User: The target is a cyclophilin-like domain-containing protein from Bacillota: MKYYINDTLVPVIWEDNASTRSLMEDVSEGDMVISMSRYGGNEQVGSLRKQYRSNDKQMTTHNGDIVLYNSNNLVVFYGSNSWAYTKLGKIDLPEQEVTDLLSNEDVIITIKK
The starting antibody Fv is: VH: QVQLVQSGAEVKKPGASVKVSCKASGYTLDSIQISWVRQAPGQGIEWMGWIRTNVDVINYAQKVQGRVTMTTDRSTSTAYMDLRSLRSDDTAVYYCAREKLSTKKDGNSDTGMEVWGQGTTVTVSS VL: DVVMTQSPLSLPVTLGQPASISCRSSQSLVNGDGQNFLNWFQQRPGQSPRRLIYKASNRDSGVPDRFSGSGSGTDFTLKISRVEAEDVGFYYCMQNFHHQLTFGGGTKVEIK

The predicted pose of the binder on its target:
């Protein structure tokens, strides 16, 4: 899967789990476009507009982590938080680049096959 | 002057539903977070969820997940909280509260429930 | 859930004397920029809650300067430098850093 922050393609190391497989199935049917909103000066949150299969585990997230929250929200971090999430993947860029892409404005995430 | 005006008190039987409204005056529902909380008689405050109007992101409290729906109507500047399958322990005063969402980097977003409605008493009697 | 523990639960004070309320979080409320997502609310008898302090130490417009907030991470304090009769009521801390927002159990401030 290809992951865009606004118009910028970023490399992602994807997890292989039921959630990411379900996302891949939906993305093969058409591009996924998600309007995001900054939360806590720490992360971007957006609705996936449907429930996905999840396996939430208590974790501490770090810069670049991509998670599923509450089975229906995409969350991408440029900071750290501790909560029960299903990990989807991690952006494979230096932390400062991730912060520059995510911290300055509410972004649009696009996921393509 | 920003004001949140809620709908009137309601008396319901167990198993019924209630829909509480929260009308904003003096501004539109653009780029705000509306939170819903409740306070049972003689008890503290319990968060029920919030909705962000700019992206329609909704975050429900786990305790009420599956029983609650939060919506907005921008044409009337009104937010709604619909609680279903009511139980006697849902008896409470329900409040809406709002905060503005910052479009700037400076981090004045998520300031937490800046403006509150007057409250709506919901009584669930068995 | 993030547990917010307030102390004391009941705080009788003499008019004109200071009051101090503690709030402890079971998890850190600070982000990478050093912002603490801890808020203080006042609820006077028969009224809706009113926000006093946001992000640990920022006083809302119209809140008297006798109210101050401090703390970081997991330990936070609300102080009233000189209690007035209008300060009677309940005080709640609330965290909005973690995805499930939680309030402390409240502290009743009353004049003895």
């Amino acid at each position: 899967m290809k992951y865009y922050i606004n118009d910028t393609l970023v490399p992602v190391i994807w997890e292989d789990n039921a959630s990411t497989r379900s996302l891949m199935e939906d993305v093969s049917e058409g591009d996924m476009v998600i309007s995001m909103s900054r939360y806590g000066g720490n992360e971007q949150v957006g609705s996936l507009r449907k429930q996905y299969r999840s396996n939430d585990k208590q974790m501490t997230t770090h810069n670049g982590d991509i998670v599923l929250y509450n089975s229906n929200n995409l969350v991408v971090f440029y900071g750290s938080n501790s909560w029960a999430y299903t990990k989807l993947g991690k952006i494979d860029l230096p932390e400062q680049e991730v912060t520059d892409l995510l911290s300055n404005e509410d972004v649009i995430i696009t996921i393509k096959k | 002057q920003v004001q949140l005006v809620q709908s009137g008190a309601e008396v319901k039987k167990p198993g019924a539903s209630v829909k509480v409204s929260c009308k904003a005056s003096g501004y539109t529902l653009d780029s705000i977070q509306i939170s819903w909380v409740r306070q049972a008689p003689g008890q503290g405050i319990e968060w029920m969820g919030w909705i962000r109007t700019n992206v329609d992101v909704i975050n429900y409290a786990q305790k009420v997940q599956g029983r609650v729906t939060m919506t907005t109507d921008r044409s009337t500047s009104t937010a709604y909280m619909d609680l279903r399958s009511l139980r006697s322990d849902d008896t409470a005063v329900y409040y809406c509260a709002r905060e503005k969402l910052s479009t700037k980097k400076d981090g004045n977003s998520d300031t937490g429930m800046e403006v509150w409605g007057q409250g709506t008493t919901v009584t669930v009697s068995s | 859930d993030v547990v917010m523990t307030q102390s004391p639960l009941s705080l009788p004070v003499t008019l004109g004397q200071p009051a101090s309320i503690s709030c402890r979080s079971s998890q850190s409320l600070v982000n990478g920029d050093g912002q603490n997502f801890l808020n203080w609310f006042q609820q006077r008898p028969g009224q809706s809650p009113r926000r006093l302090i946001y992000k640990a130490s920022n006083r809302d417009s119209g809140v008297p300067d006798r109210f101050s907030g401090s703390g970081s991470g997991t330990d936070f304090t609300l102080k009233i430098s000189r209690v007035e009769a209008e300060d009677v009521g309940f005080y709640y801390c609330m965290q909005n850093f973690h995805h499930q927002l939680t309030f402390g159990g409240g502290t009743k401030v009353e004049i003895k």
Where do they meet?

Expert: Around the target's Ser35 to Gly46 stretch, with further contacts that include Tyr69, Asn81, Trp83 and Asp106. Numbering is sequential along each chain; antibody residues are marked VH or VL, and unmarked ones are the target's. All structures and binding effects here are computed and would need experiments to confirm them.

User: Does VH Ile58Thr bring about stronger binding than the starting design?

Expert: Yes, stronger binding is predicted, making this the best design so far. Either side chain at this CDR-H2 position only grazes Asn73. Neighbouring VH Val57 gains packing against Ser47, while VH Gln65 loses its hydrogen bond to Asn70, so the benefit may be indirect.

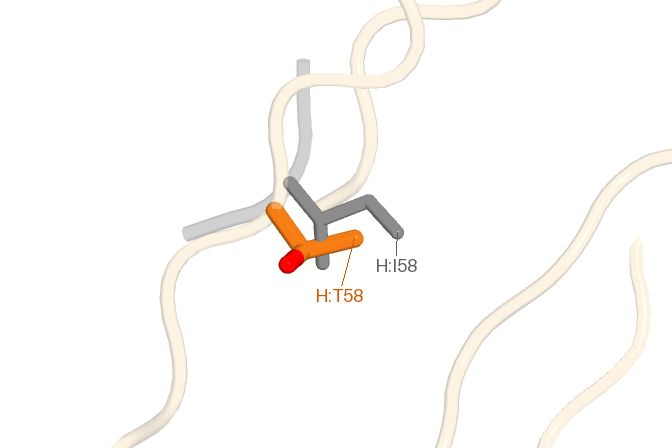
VH Ile58Thr, with the old side chain gray and the new one orange; target residues, blue in close-ups, are too distant to appear here. Each close-up shows one of several predicted models, with close polar atoms joined by dashes; the text follows the consensus of the predictions, so the two can differ.

User: Quick sanity check on VH Thr103Lys/Asn108Asp with VL Asn96Leu: gain, loss, or wash?

Expert: A predicted loss. In CDR-H3, VH Lys103 keeps the backbone hydrogen bond to Arg38, and VH 108 makes no lasting contact either way. In CDR-L3, VL Leu96 keeps the backbone bond to Tyr39 but cannot make asparagine's side-chain bond. That may be the cost, though nothing isolates it.

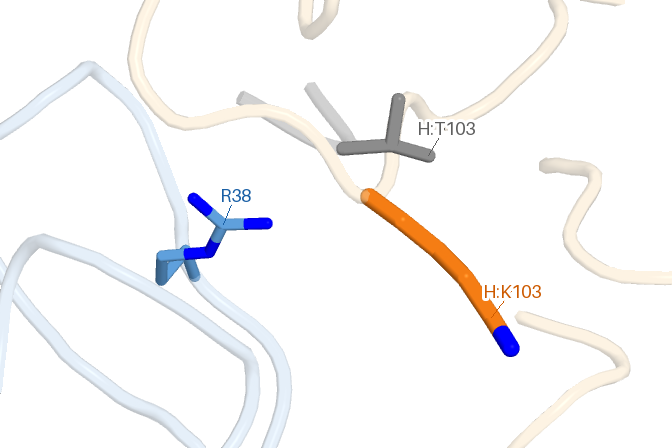
VH Thr103Lys beside Arg38.

User: Does VH Ser31Arg/Arg52Gln with VL Phe97Met help or hurt?

Expert: It hurts badly in the prediction, leaving no reliable pose. Beforehand, VH Ser31 in CDR-H1 skims Asp106, VH Arg52 in CDR-H2 lies against Tyr39, and VL Phe97 in CDR-L3 rests on Asn42. Losing those two flat packing groups could explain it.

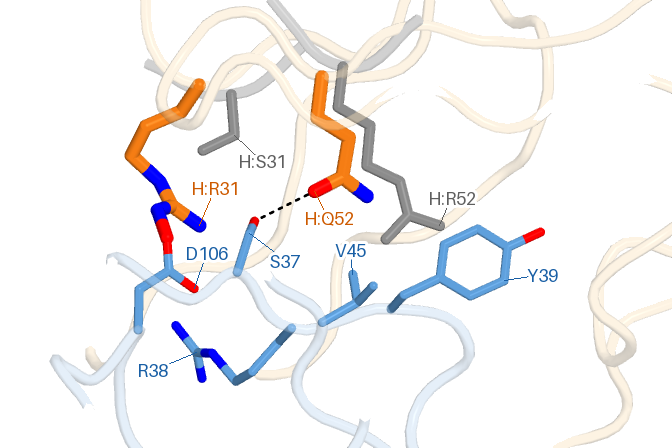
VH Arg52Gln/Ser31Arg with Ser37, Arg38, Tyr39 and Asp106.

User: Does VH Glu99Tyr with VL His98Thr/His99Thr bind more strongly than the best design so far?

Expert: No, predicted binding weakens sharply, and the placement becomes uncertain. The original VH Glu99 in CDR-H3 hydrogen-bonds to Tyr39. In CDR-L3, VL His98 bonds to Asn81, VL His99 bonds to Tyr85, and both pack against Trp83. Threonines may be too short for this aromatic patch.

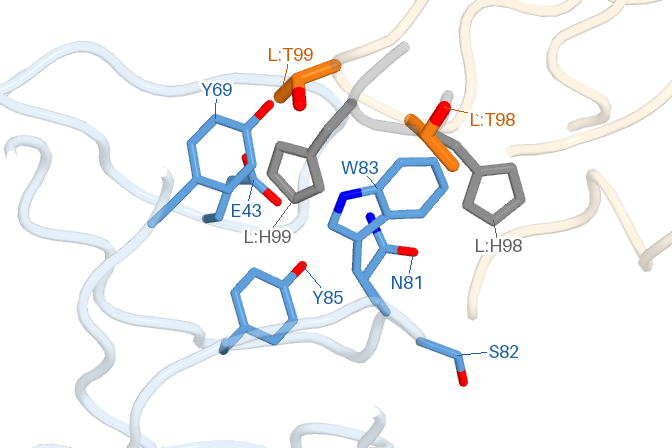
VL His99Thr/His98Thr laid onto the earlier design's pose, near Tyr69, Asn81, Trp83 and Tyr85.

User: VH Asp110Leu with VL Phe97His/His98Met: gain, loss, or wash?

Expert: A large predicted loss, with no dependable pose. VH Asp110 in CDR-H3 packs on Tyr39 and hydrogen-bonds to the Gly40 backbone, a bond leucine's side chain cannot make. The VL changes also replace the rings touching Asn42 and Trp83, so the cause is unresolved.

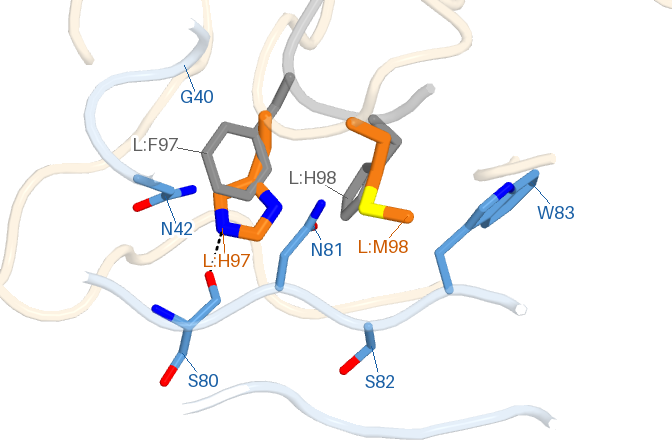
VL His98Met/Phe97His near Asn42, Asn81 and Trp83.

User: Does VL Phe97Leu alone help or hurt?

Expert: It hurts greatly, the prediction says. Phenylalanine packs against Asn42, whereas leucine only brushes Tyr39, Asn42 and Asn81. A new backbone bond from VL Gly32 to Asn42 does not compensate. A broad ring seems to cover this surface better than a branched chain.

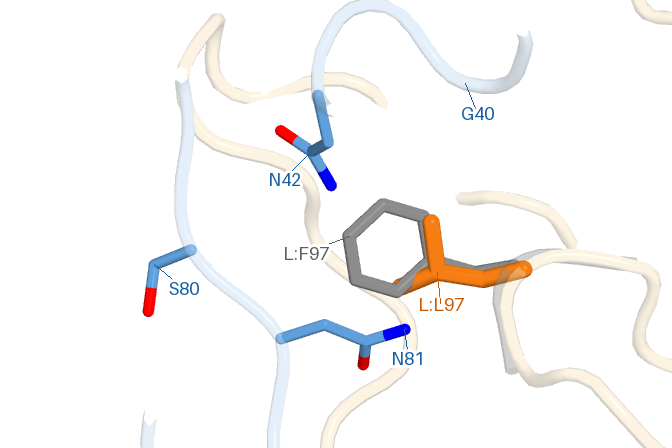
VL Phe97Leu among Gly40, Asn42, Ser80 and Asn81.

User: Does VL Phe97Tyr strengthen binding?

Expert: No, predicted binding weakens, though less than with leucine. Tyrosine keeps the Asn42 packing and adds hydrogen bonds to Asn42 and the Ser80 backbone. The contacts don't explain the drop; perhaps those bonds fail to repay stripping water from the hydroxyl.

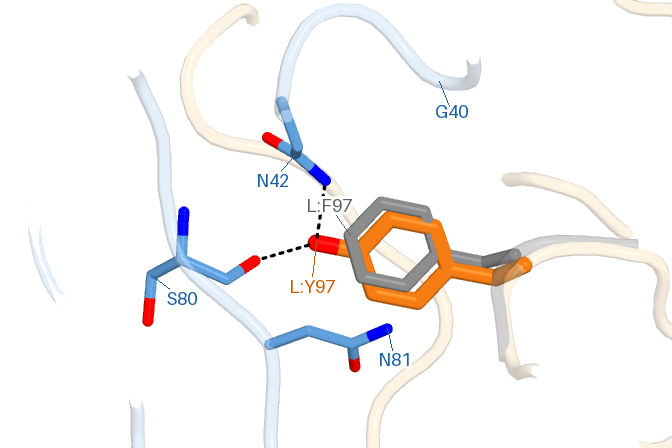
VL Phe97Tyr near Asn42, Ser80 and Asn81.

User: Quick check on VH Ser31Tyr/Leu101Phe/Asp110Arg: gain, loss, or wash?

Expert: A heavy predicted loss, without a trustworthy pose. All three side chains grow: VH 31 near Asp106, and VH 101 and 110 in CDR-H3, which both pack on Tyr39. Crowding, or charge reversal at the Gly40 backbone contact, could be responsible.

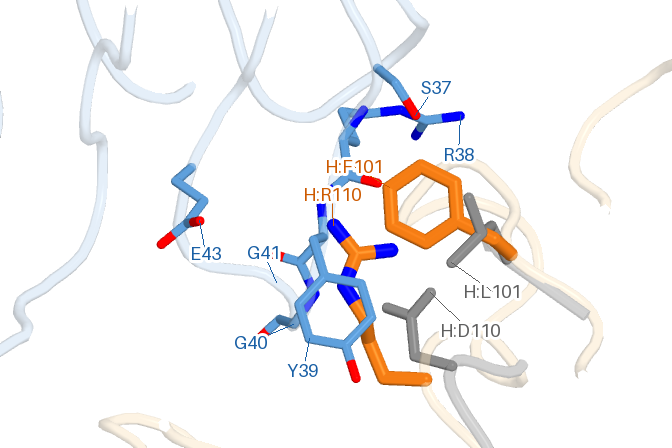
VH Asp110Arg/Leu101Phe laid onto the earlier design's pose, near Arg38, Tyr39 and Gly40.

User: Does VH Arg52Ser with VL Asn31Arg/Phe37Tyr help or hurt?

Expert: It is predicted to hurt severely, and no convincing pose emerges. Serine probably cannot reach Tyr39 as VH Arg52 does. In CDR-L1, VL Asn31 bonds to the Gly40 backbone and VL Phe37 packs against that glycine, where larger replacements may not fit.

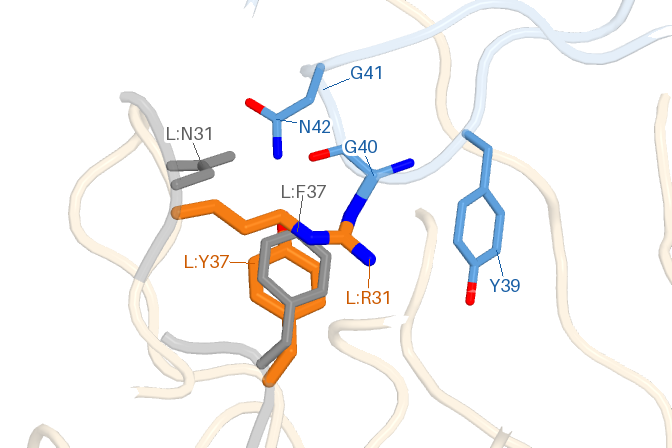
VL Asn31Arg/Phe37Tyr beside Tyr39 through Asn42.

User: Does VH Val55Ile/Glu114Asp with VL His99Met bring about stronger binding?

Expert: Yes, the prediction improves, and this becomes the best design so far. VH Ile55 in CDR-H2 adds Met36 to valine's packing on Ser35 and Ser37. VH 114 in CDR-H3 has no stable contact either way. VL Met99 gives up Trp83 and Tyr85, keeps Tyr69, and reaches Tyr39, Val45 and Val75, a hydrophobic group plausibly suited to a flexible nonpolar chain. VH Arg52 also bonds to Ser37 and the Arg38 backbone, while VL Asn96 loses its side-chain bond to Tyr39. No single change can be credited.

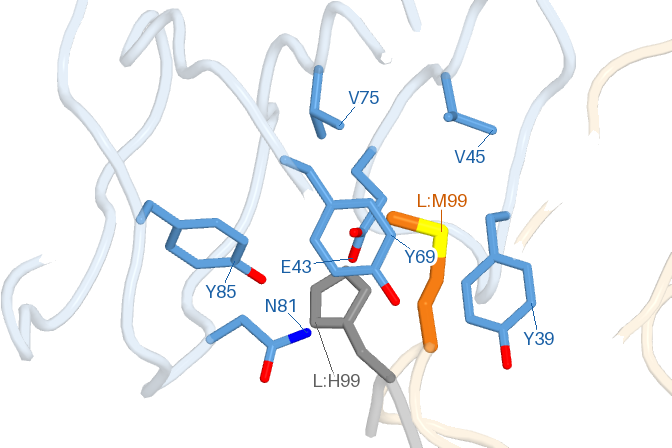
VL His99Met among Tyr39, Val45, Tyr69, Val75 and Tyr85.

User: VH Asp110Tyr: gain, loss, or wash?

Expert: A computed loss. Aspartate's Tyr39 packing and Gly40 backbone bond vanish, and tyrosine finds no steady partner. VL His98 gains a backbone bond to Tyr39, but VH Val57 leaves Ser47. A short hydrogen-bond acceptor seems better suited to this glycine loop.

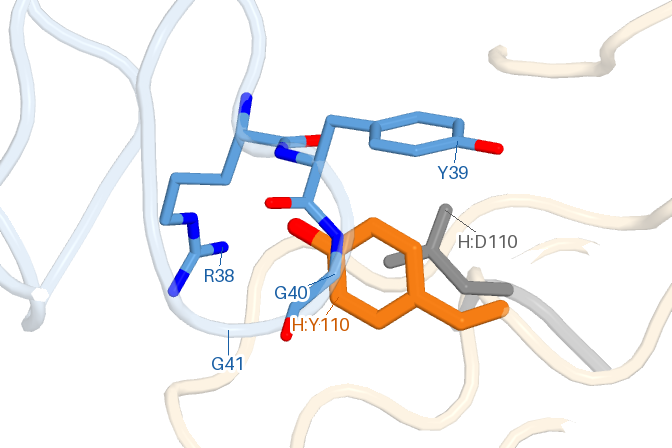
VH Asp110Tyr beside Arg38 through Gly41.

User: Does VH Ile55Thr with VL Asn31Asp/Phe37Gly help or hurt?

Expert: It hurts substantially in the model. VH Thr55 keeps only Ser35, losing Met36 and Ser37. VL Asp31 touches Gly40 without asparagine's hydrogen bond, VL Gly37 loses its hold there, and VH Asp110 lets go of Tyr39 and Gly40. Thinner packing at both spots probably contributes.

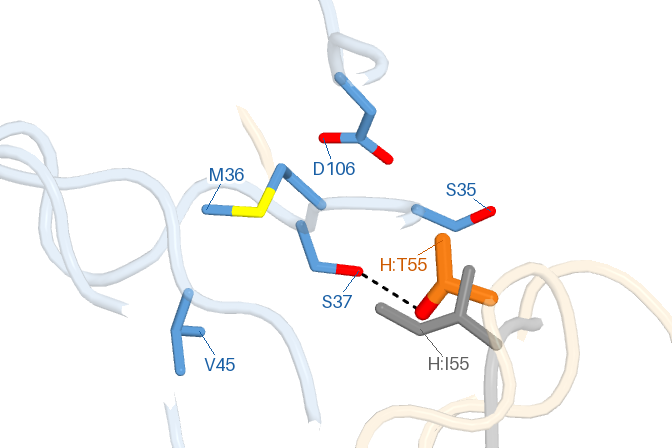
VH Ile55Thr near Ser35, Met36 and Ser37.

User: Does VL Leu101Glu bind more strongly than the best design so far?

Expert: No, predicted binding is much weaker. This CDR-L3 leucine hardly reaches Tyr39, while glutamate hydrogen-bonds to it, as does the VL His98 backbone. But the VH contacts from Ile55, Tyr60 and Asp110 to Met36, Asn70 and Tyr39, respectively, disappear. Burying a charge here may cost more than the bonds return.

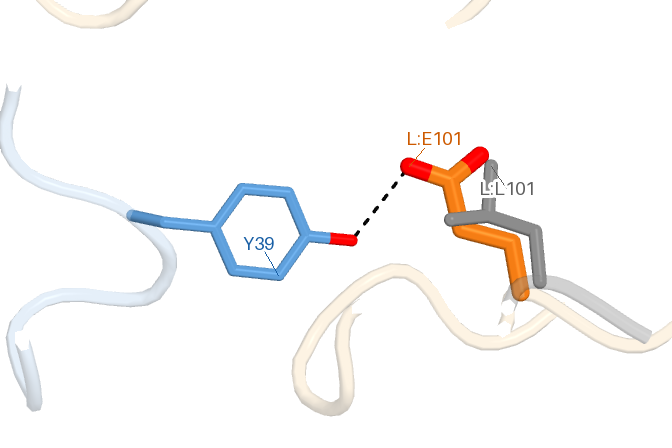
VL Leu101Glu beside Tyr39.

User: Sanity check on VH Thr103Lys with VL Gly32Ser/Phe37Leu: gain, loss, or wash?

Expert: A predicted gain, giving a new best design so far. VL Gly32 in CDR-L1 has no regular contact, but serine bonds to the Gly41 backbone through both side chain and backbone, adds a backbone bond to Asn42, and packs on Tyr78. VL Leu37 still covers Gly40. VH 103 goes from grazing Arg38 to backbone bonds with Arg38 and Asp106. VH Ser102 and Lys105 gain backbone bonds too, while VH Thr58 and Tyr60 lose theirs. The serine is a plausible contributor but is not isolated, and VH Thr103Lys also appears in an earlier losing variant.

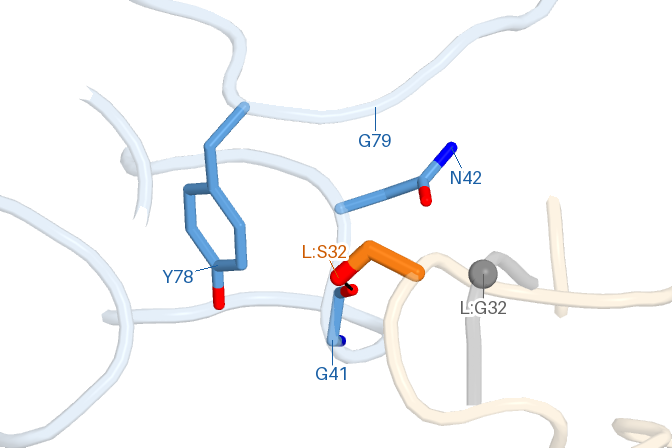
VL Gly32Ser with Gly41, Asn42, Tyr78 and Gly79.

User: Does VH Ile55His with VL His98Tyr/Leu101Tyr help or hurt?

Expert: It hurts considerably by prediction, and the pose is unresolved. Rings replace VH Ile55 on Ser35 through Ser37 and VL Leu101 beside Tyr39, and a larger ring replaces VL His98 against Asn81 and Trp83. Overcrowding is one possible reason.

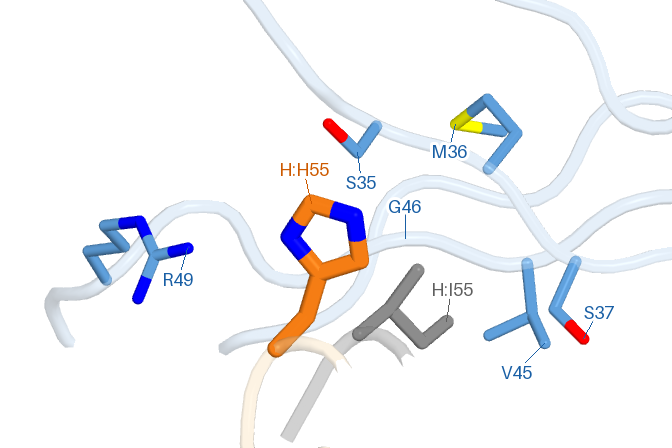
VH Ile55His laid onto the earlier design's pose, near Ser35, Met36, Ser37 and Val45.

User: Does VH Lys103Thr with VL Leu37Phe/Met99His strengthen binding?

Expert: No, predicted binding falls steeply, with no credible pose. These reversions affect the contacts of VH Lys103 with Arg38 and Asp106, VL Leu37 with Gly40, and VL Met99 with Tyr39, Val45 and Tyr69. The restored residues all work in the starting pose, so their value may depend on the other changes.

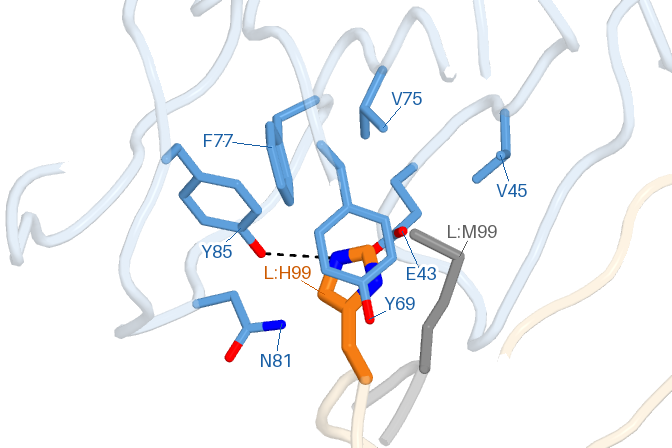
VL Met99His near Val45, Tyr69, Val75 and Tyr85.

User: Which design is best overall?

Expert: The one carrying VH Val55Ile/Ile58Thr/Thr103Lys/Glu114Asp and VL Gly32Ser/Phe37Leu/His99Met. It is predicted to bind far better than the start, with a confidently modelled interface.
Its sequence is: VH: QVQLVQSGAEVKKPGASVKVSCKASGYTLDSIQISWVRQAPGQGIEWMGWIRTNIDVTNYAQKVQGRVTMTTDRSTSTAYMDLRSLRSDDTAVYYCAREKLSKKKDGNSDTGMDVWGQGTTVTVSS VL: DVVMTQSPLSLPVTLGQPASISCRSSQSLVNSDGQNLLNWFQQRPGQSPRRLIYKASNRDSGVPDRFSGSGSGTDFTLKISRVEAEDVGFYYCMQNFHMQLTFGGGTKVEIK

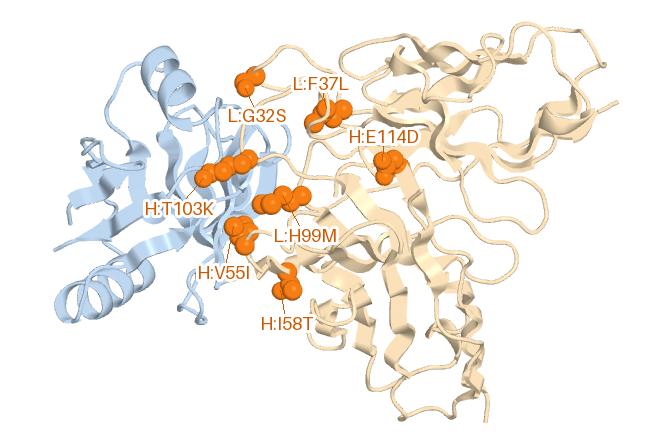
The whole final complex, target pale blue and binder pale orange, with side chains that differ from the start as orange spheres.

User: What does this target want from a binder?

Expert: The predictions favor surrounding Tyr39 with VH Trp50, VH Arg52 and a flexible nonpolar side chain such as VL Met99. They favor small polar residues along the Gly40 and Gly41 backbone, namely VH Asp110, VL Asn31 and VL Ser32, with VL Leu37 packing alongside. VH Ile55 offers aliphatic cover for Ser35 through Ser37, the CDR-H3 backbone holds Arg38, and VL His98 and Gln100 lie against Trp83. Several of these preferences rest on combined changes.

The clearest evidence comes from single changes: the predictions favor threonine at VH 58 and phenylalanine at VL 97, and disfavor a bulky ring at VH 110 or an acid at VL 101. An added hydrogen bond does not by itself make a better design.